Target, rubrerythrin from Thermodesulfobacteriota: MPLINFGSILGFAEEIENQQLEFYNDVLKNSDCHACHAPFETFAKAAKKRVKEVLRVRRENVTEMILETIEGFERKAFLITLEDVSAMAPRAVAHNALELSNRSISFYKEAAQRLKGQAEVALALKNLAKKHGKELKKLQEL

Starting binder, a 64-residue minibinder: HHSNARLLRLFREAARRFGIEDNDEFDRLLDAFLEEDDGDDDDPDEETAEKFAAFLQRHRERNQ

Computed backbone of the complex, before any changes:
């Protein structure tokens, strides 16, 4: 299913941020990952804030909902299917956390480029990519 | 959180001081700045824009 406009792009942003929020919360339920719970608690809080930011961008930019069709921007390129996170081995948790962060960075950078005609929206998407980039660096240091 | 317009204006003002008026060039330099900057969204807009100006100064010196 293509990401053809502002509404579908921001809708998918909400979807992937909620996926990461659920992932981090499920890591907190994984007793094998006890040593990592403090940083993942921080990541869950940050993901919750990013969900709220995506919703804010959607509400505050309704007048920017121009009916321009975007081509070649496919949600399938950014889909990740997760197994039961609460039962994952710690190495699999670390691997999936990195995959989710890299996916979100790629998505937000692409989305910002596709919506560059709406400069304020594009900046918001670039800032979200930056937040994921900082989170990726922290994940790599665990 | 509703200050993206203001921050964008400050970024463009900084770029203009360095003679960067082309939108594609501005976007490329802003992307490069955001990639290296370790500030967060709680930072004042003026502080973030000053960091961008410093980034542009380093970029200009590298291209001399």
């Amino acid at each position: 299913m293509p990401l053809i406009n502002f509404g579908s792009i921001l809708g998918f942003a909400e979807e992937i941020e909620n996926q990461q929020l659920e992932f981090y919360n499920d890591v907190l339920k994984n007793s094998d990952c006890h040593a990592c719970h403090a940083p993942f608690e921080t990541f869950a809080k940050a993901a919750k804030k990013r969900v709220k930011e995506v919703l804010r961008v959607r509400r505050e930019n309704v007048t920017e909902m121009i009916l321009e069709t975007i081509e070649g921007f496919e949600r399938k390129a950014f889909l990740i299917t997760l197994e039961d996170v609460s039962a994952m081995a710690p190495r699999a948790v670390a691997h999936n956390a990195l995959e989710l962060s890299n996916r979100s960075i790629s998505f937000y950078k692409e989305a910002a480029q596709r919506l560059k005609g709406q400069a304020e929206v594009a900046l918001a998407l670039k800032n979200l990519a930056k937040k994921h980039g900082k989170e990726l660096k922290k994940l790599q240091e665990l | 959180h509703h200050s993206n317009a203001r921050l964008l204006r400050l970024f463009r003002e900084a770029a203009r001081r360095f003679g960067i008026e082309d939108n594609d060039e501005f976007d490329r330099l802003l992307d490069a700045f955001l990639e290296e900057d370790d500030g967060d969204d709680d930072d004042p807009d003026e502080e973030t824009a000053e960091k961008f100006a410093a980034f542009l100064q380093r970029h200009r010196e590298r291209n001399q």

The site is a helical, lysine-rich face of the target. The binder's first helix lies against target A119, E120 and L123, while its second helix and the acidic loop after it meet target K109, K126, K130, K131 and K134. All structures and outcomes here are computed, not measured. Each variant is built on the working design, the best so far, and its mutations carry forward only if it improves on that design.

The first variant combines L7T and R12Y. Binder L7 rests on target L123, and R12 only grazes target A119. The model estimates that the pair leaves binding about the same. T7 still reaches L123 and Y12 stays marginal, so a smaller side chain seems able to serve at 7.

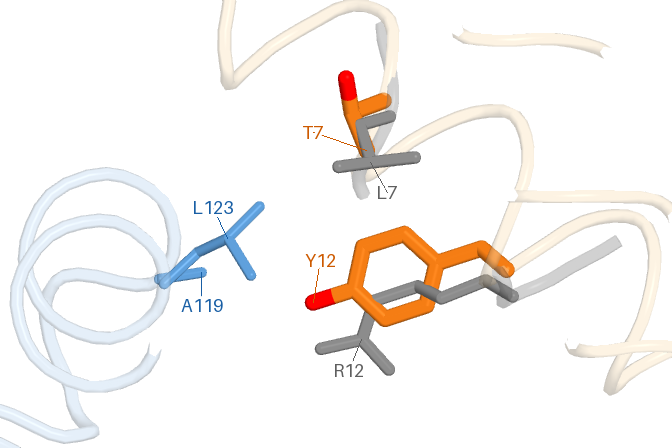
L7T and R12Y near target A119 and L123, with old side chains in gray, new ones in orange and target residues in blue. Throughout, dashed lines are the polar contacts of just the one model drawn; the text follows the consensus of the predictions, so the two can differ.

Next come N4D and R12Q. N4 lies against target L123, and R12 is at the fringe of A119. These mutations leave a stronger predicted binder, which becomes the working design. D4 forms a salt bridge with target R56, hydrogen bonds to N61 and touches E120, although it also sits near the negative E60. Q12 makes no lasting contact, and binder D41 loses its bridge to target K131. The new charge pair is the likeliest source of the gain, though the mutations are not tested separately.

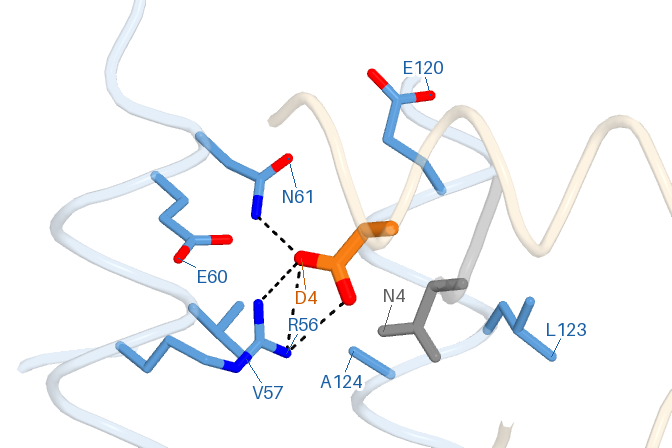
N4D among target R56, E60, N61, E120 and L123.

L8V and D31L change a leucine covering target A119, E120 and L123 and an aspartate paired with target K126. The variant comes out probably indistinguishable from the working design. V8 keeps the same partners, while L31 leans on target K109 and K126. Packing against the lysines' hydrocarbon stems, along with a new bridge from binder D24 to target K116, may offset the lost charge pair.

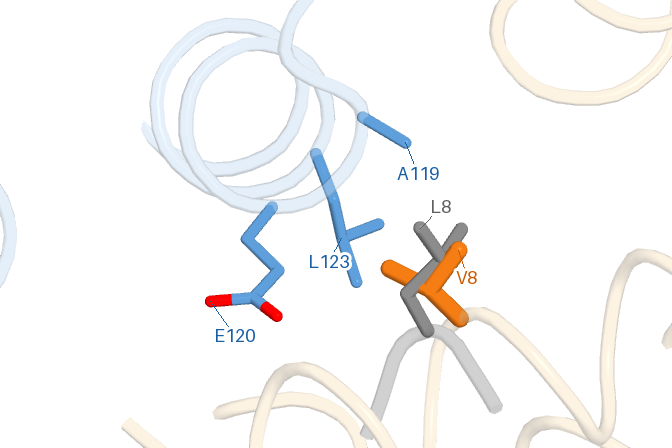
L8V beside target A119, E120 and L123.

L8M takes on the same leucine, together with D38Q in the loop, where D38 has a backbone hydrogen bond to target K134. Predicted binding trails the working design. Both new residues keep the old contacts, but binder G39 loses its backbone bond to K134. A more flexible methionine or a less acidic loop could be responsible.

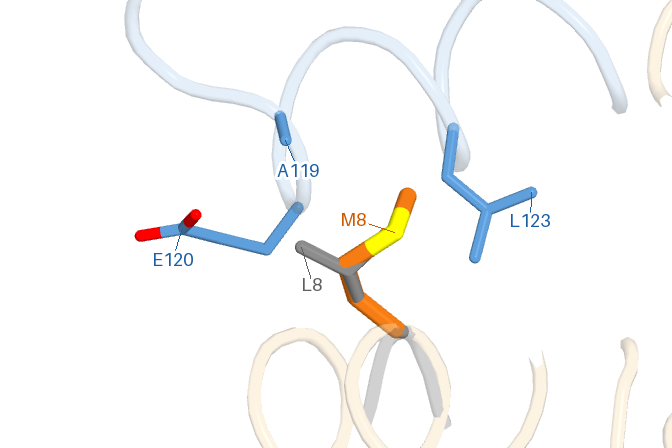
L8M beside target A119, E120 and L123.

Now F11W and D27N. F11 sits on target L123, and D27 at this stage only brushes target K126. The model estimates diminished binding. N27 hydrogen bonds to K126, but W11 has no stable hold on the target, and binder L30 also comes off L123. Tryptophan may be too bulky here, though removing a negative charge near a lysine could contribute.

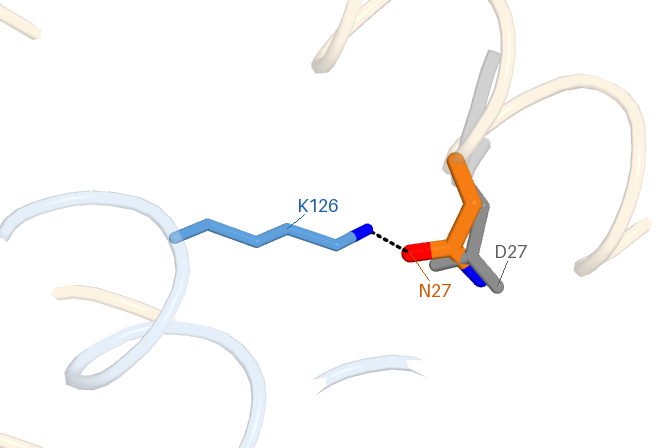
D27N next to target K126.

D4E and D37K alter the aspartate engaging target R56 and N61 and the loop aspartate bridged to target K130. The result is a far weaker predicted binder, which the model cannot place reliably. K37 would face a lysine with a positive charge of its own, and E4 may be too long for the aspartate's spot. Either could account for it.

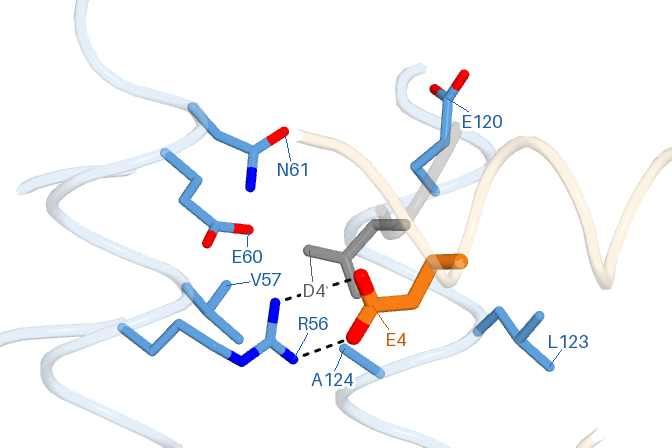
D4E with target R56, E60, N61 and E120 among its surroundings.

At the N-terminus, H1S and H2P replace a histidine resting on target E60 and another that just skims it. This variant is probably tighter, and both mutations are kept. S1 stays against E60 and adds a backbone hydrogen bond to target N61, while P2 has no regular partner. Proline often suits the start of a helix, so it may help position the terminus.

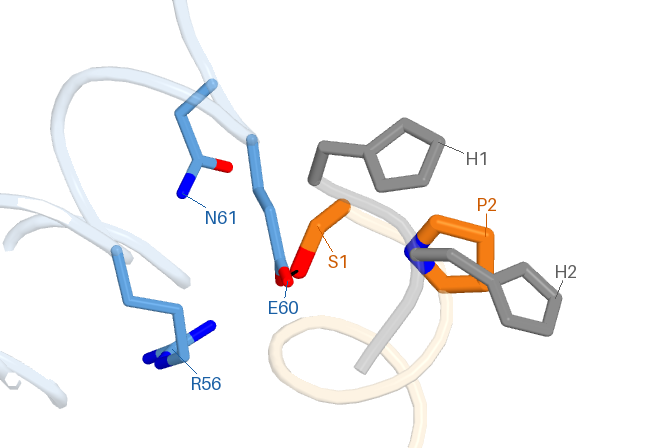
H1S and H2P near target R56, E60 and N61.

D40E lengthens a loop residue that hardly meets target K134. Modelled binding resembles that of the working design. E40 is just as peripheral and carries the same charge, which probably explains why little changes.

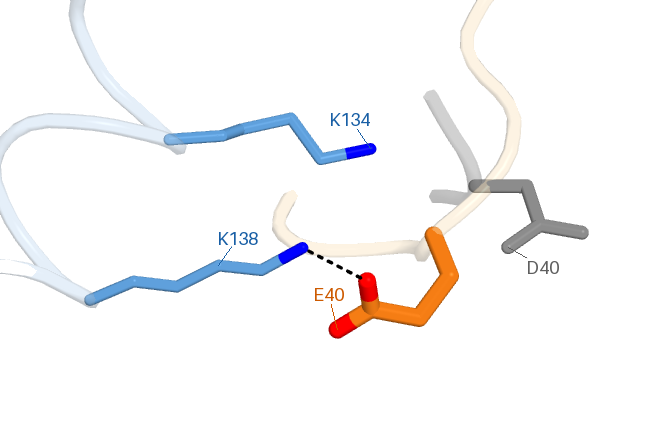
D40E near target K134 and K138.

D40Q removes that peripheral charge, and comes with P44N, replacing a proline that lies against target N127. The model estimates no real change in binding. Q40 stays marginal and N44 lets go of N127. Binder D27 and D43 lose bridges to target K126 and K131, but D43 also moves away from the negative target E53, so the effects may cancel.

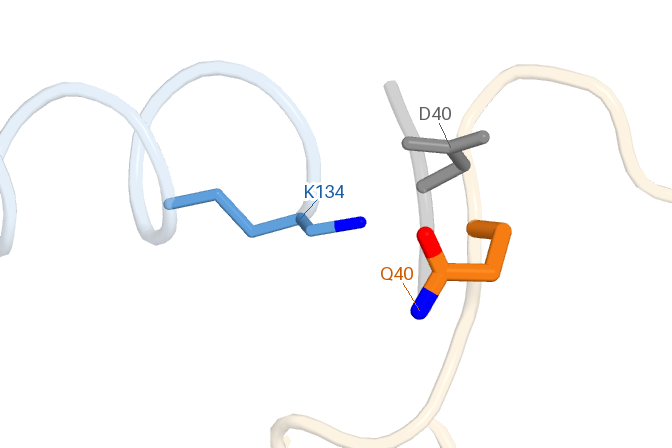
D40Q near target K134.

D31G and D41E change aspartates bridged to target K126 and K134, respectively. They leave a weaker predicted binder. G31 scarcely reaches K126, E41 holds K134 only through a backbone bond, and binder S1 and D4 lose their bonds to target N61. Unlike the earlier leucine, glycine offers no packing in exchange for the bridge, and it tends to loosen helices, though E41 may share the blame.

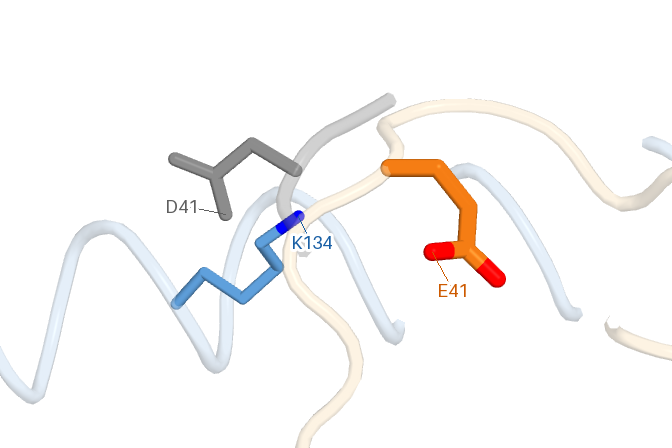
D41E near target K134, with the old binder laid onto the new pose.

D27N returns, this time with L34K. D27 now forms a salt bridge with target K126, and L34 lies across target K126 and K130. The variant is probably far looser than the working design, with no dependable bound arrangement. A lysine placed between two target lysines would trade packing for repulsion, and N27 gives up a favorable charge as well.

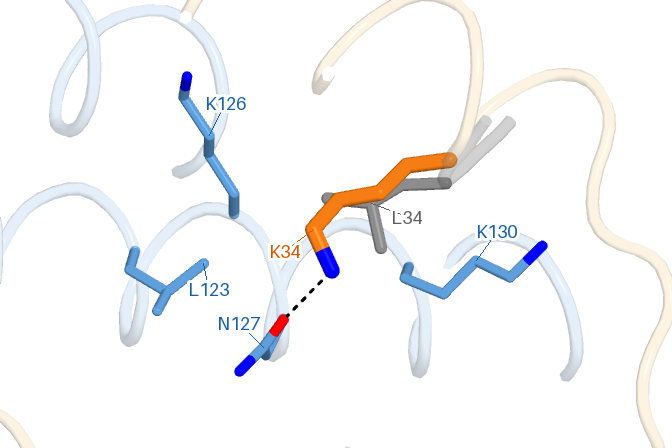
L34K among target L123, K126, N127 and K130.

A32L and T48S fall in the second and third helices, at positions with no consistent target contact. Predicted binding surpasses the working design, so both carry forward. Neither new residue engages the target, although binder L30 settles back onto target L123. The contacts don't really explain the gain, which may come from a shift in the binder's own fold.

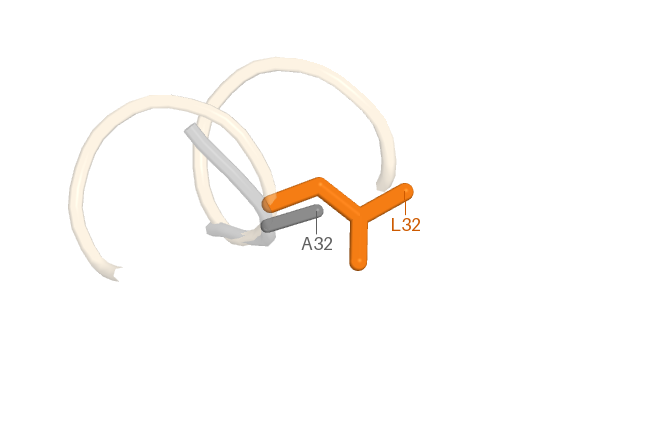
A32L, with no target residue close enough to draw.

D4Y is tried alone, replacing the aspartate that bridges to target R56 and bonds to N61. The model estimates greatly diminished binding. Y4 hydrogen bonds to target E53 and N127 and lies against E120, L123 and A124, but the R56 and N61 links are gone. Binder S1 and L7 lose their contacts too. The ring apparently displaces the start of the helix, and its new contacts do not compensate.

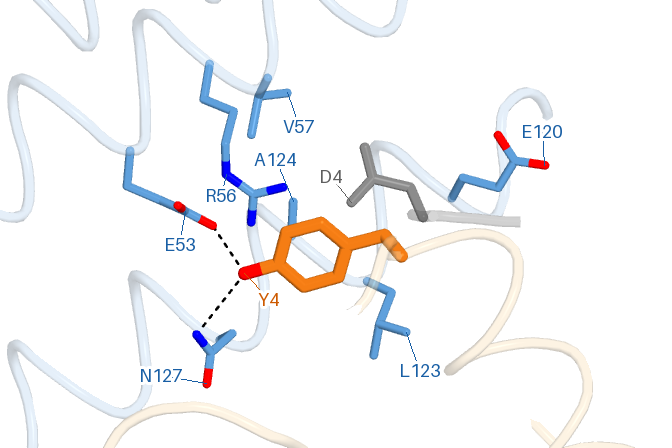
D4Y among target E53, R56, E120, L123, A124 and N127.

L7F and D27Y put aromatic rings in place of the leucine on target L123 and the aspartate paired with target K126. They leave a much weaker predicted binder, whose position on the target is uncertain. Crowding at either spot is plausible, as is the loss of the charge at 27.

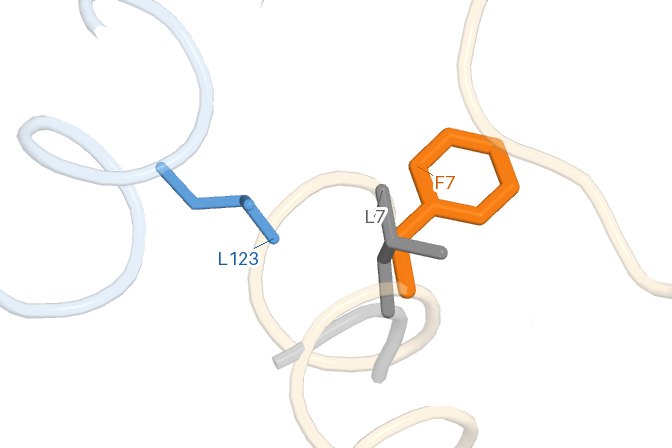
L7F next to target L123.

D4S comes with D40E, changing the partner of target R56 and N61 and the loop residue at the edge of K134. This variant is probably far looser, and no trustworthy complex emerges. Since D40E alone made little difference, the serine is the likely cause. It is short and uncharged, and cannot form the salt bridge.

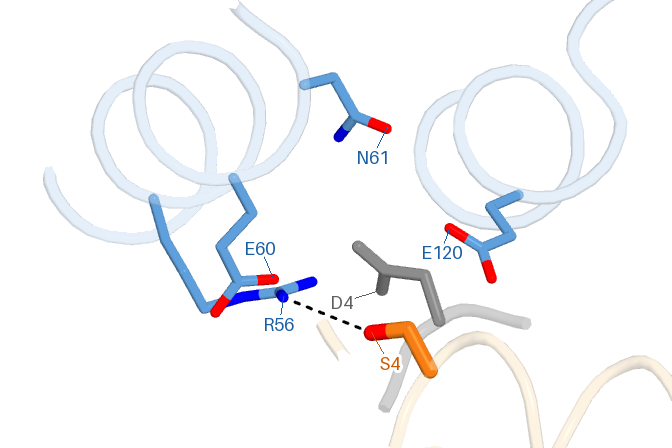
D4S near target R56, E60, N61 and E120.

D43M replaces a loop aspartate that bridges to target K131 but also sits close to target E53. Predicted binding exceeds that of the working design, and the mutation is kept. M43 makes no persistent contact itself. Elsewhere, binder S1 gains a backbone bond to target E120, S3 bonds to E60 and D41 leans on K131, while L30 and P44 lose their contacts. Relieving the repulsion from E53 seems to be worth more than the lost bridge.

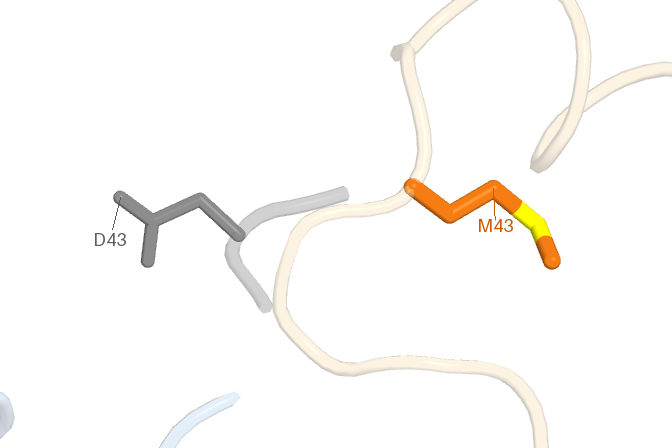
D43M, with the old binder laid onto the new pose and no target residue close enough to draw.

F11Y and K51R change the ring on target L123 and a third-helix lysine that does not engage the target. The model estimates boosted binding, making this the working design. Y11 stays on L123, which tryptophan did not, and R51 remains out of contact. A single ring seems to fit, but with the contacts unchanged, the gain is unexplained and can't be assigned to either mutation.

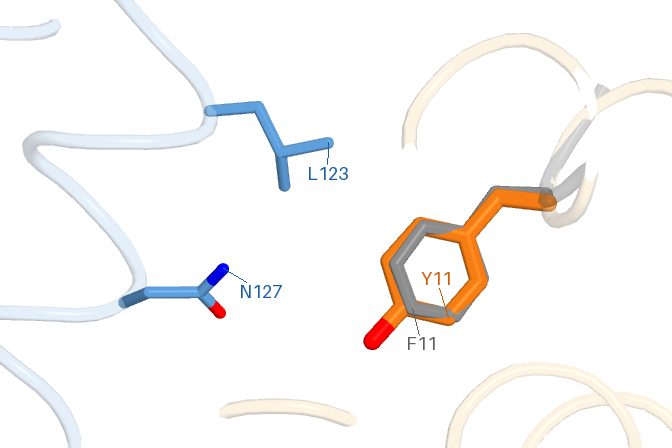
F11Y near target L123 and N127.

S3Q and D4N act on neighboring residues. S3 hydrogen bonds to target R56 and E60, and D4 holds R56 and N61 while lying near E53 and E60. The pair leaves a far weaker predicted binder. Q3 and N4 only graze the target, and binder S1 loses its bond to N61. Asparagine has nearly the shape of aspartate, so the charge at 4 looks important, although the lost S3 bonds may also matter.

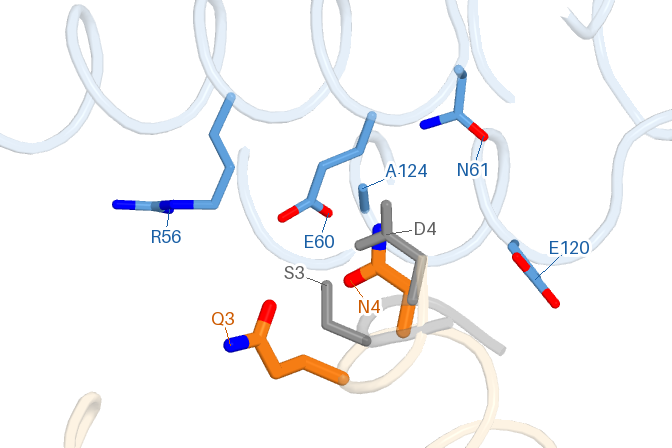
D4N and S3Q near target R56, E60, N61, E120 and A124.

S1G is paired with D4Y. S1 bonds to target E60 and, through backbone hydrogen bonds, to N61 and E120, while D4 bridges to R56. The variant is probably much looser than the working design. G1 disengages, Y4 again turns toward target E53, L123 and A124, and binder S3 loses its bond to E60. This resembles D4Y alone, so the tyrosine may be enough to explain it.

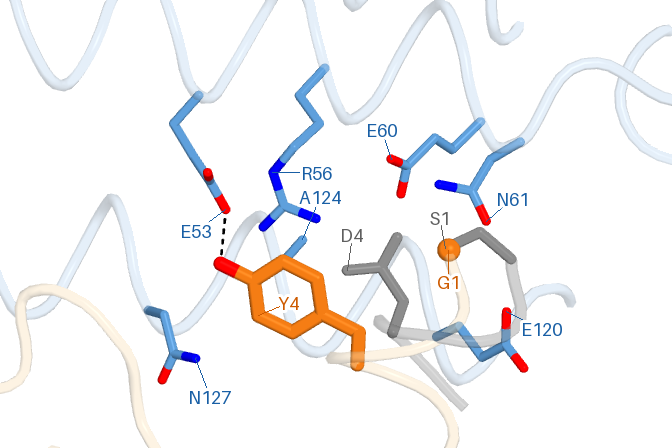
D4Y and S1G with nearby target residues including E53, R56, E60, N61 and E120.

The best design overall is the F11Y and K51R variant, which also carries H1S, H2P, N4D, R12Q, A32L, D43M and T48S. It is predicted to bind far better than the starting binder, with a confidently modelled interface.

Final binder: SPSDARLLRLYQEAARRFGIEDNDEFDRLLDLFLEEDDGDDDMPDEESAERFAAFLQRHRERNQ

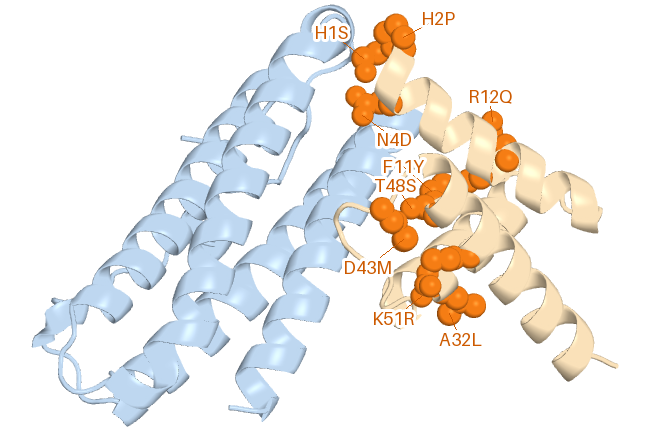
The final complex, with the target in pale blue, the binder in pale orange and side chains that differ from the start as orange spheres.

For this target, the predictions favor a compact polar N-terminus anchored at target R56, E60 and N61. Aspartate at binder position 4 is the clearest preference, since every variant replacing it fares far worse, though only tyrosine is tested alone. Serines at 1 and 3 supply the surrounding hydrogen bonds.

Along the first helix, they favor moderately sized side chains over target A119, E120 and L123: leucine at 7 and 8, with threonine and valine respectively tolerated, and a single aromatic ring at 11. Variants with phenylalanine at 7, methionine at 8 or tryptophan at 11 all fall behind, each alongside another mutation.

Facing the target's lysines, they favor acids or hydrophobic packing. Binder D31, E35, D37, D41 and D42 pair with target K126, K109, K130, K134 and K49, respectively, and L34 lies across K126 and K130. Leucine can apparently stand in at 31, position 40 is permissive, and D27 looks worth keeping. The things to avoid appear to be positive charge at 34 or 37, glycine at 31, and an acid at 43, where it approaches target E53.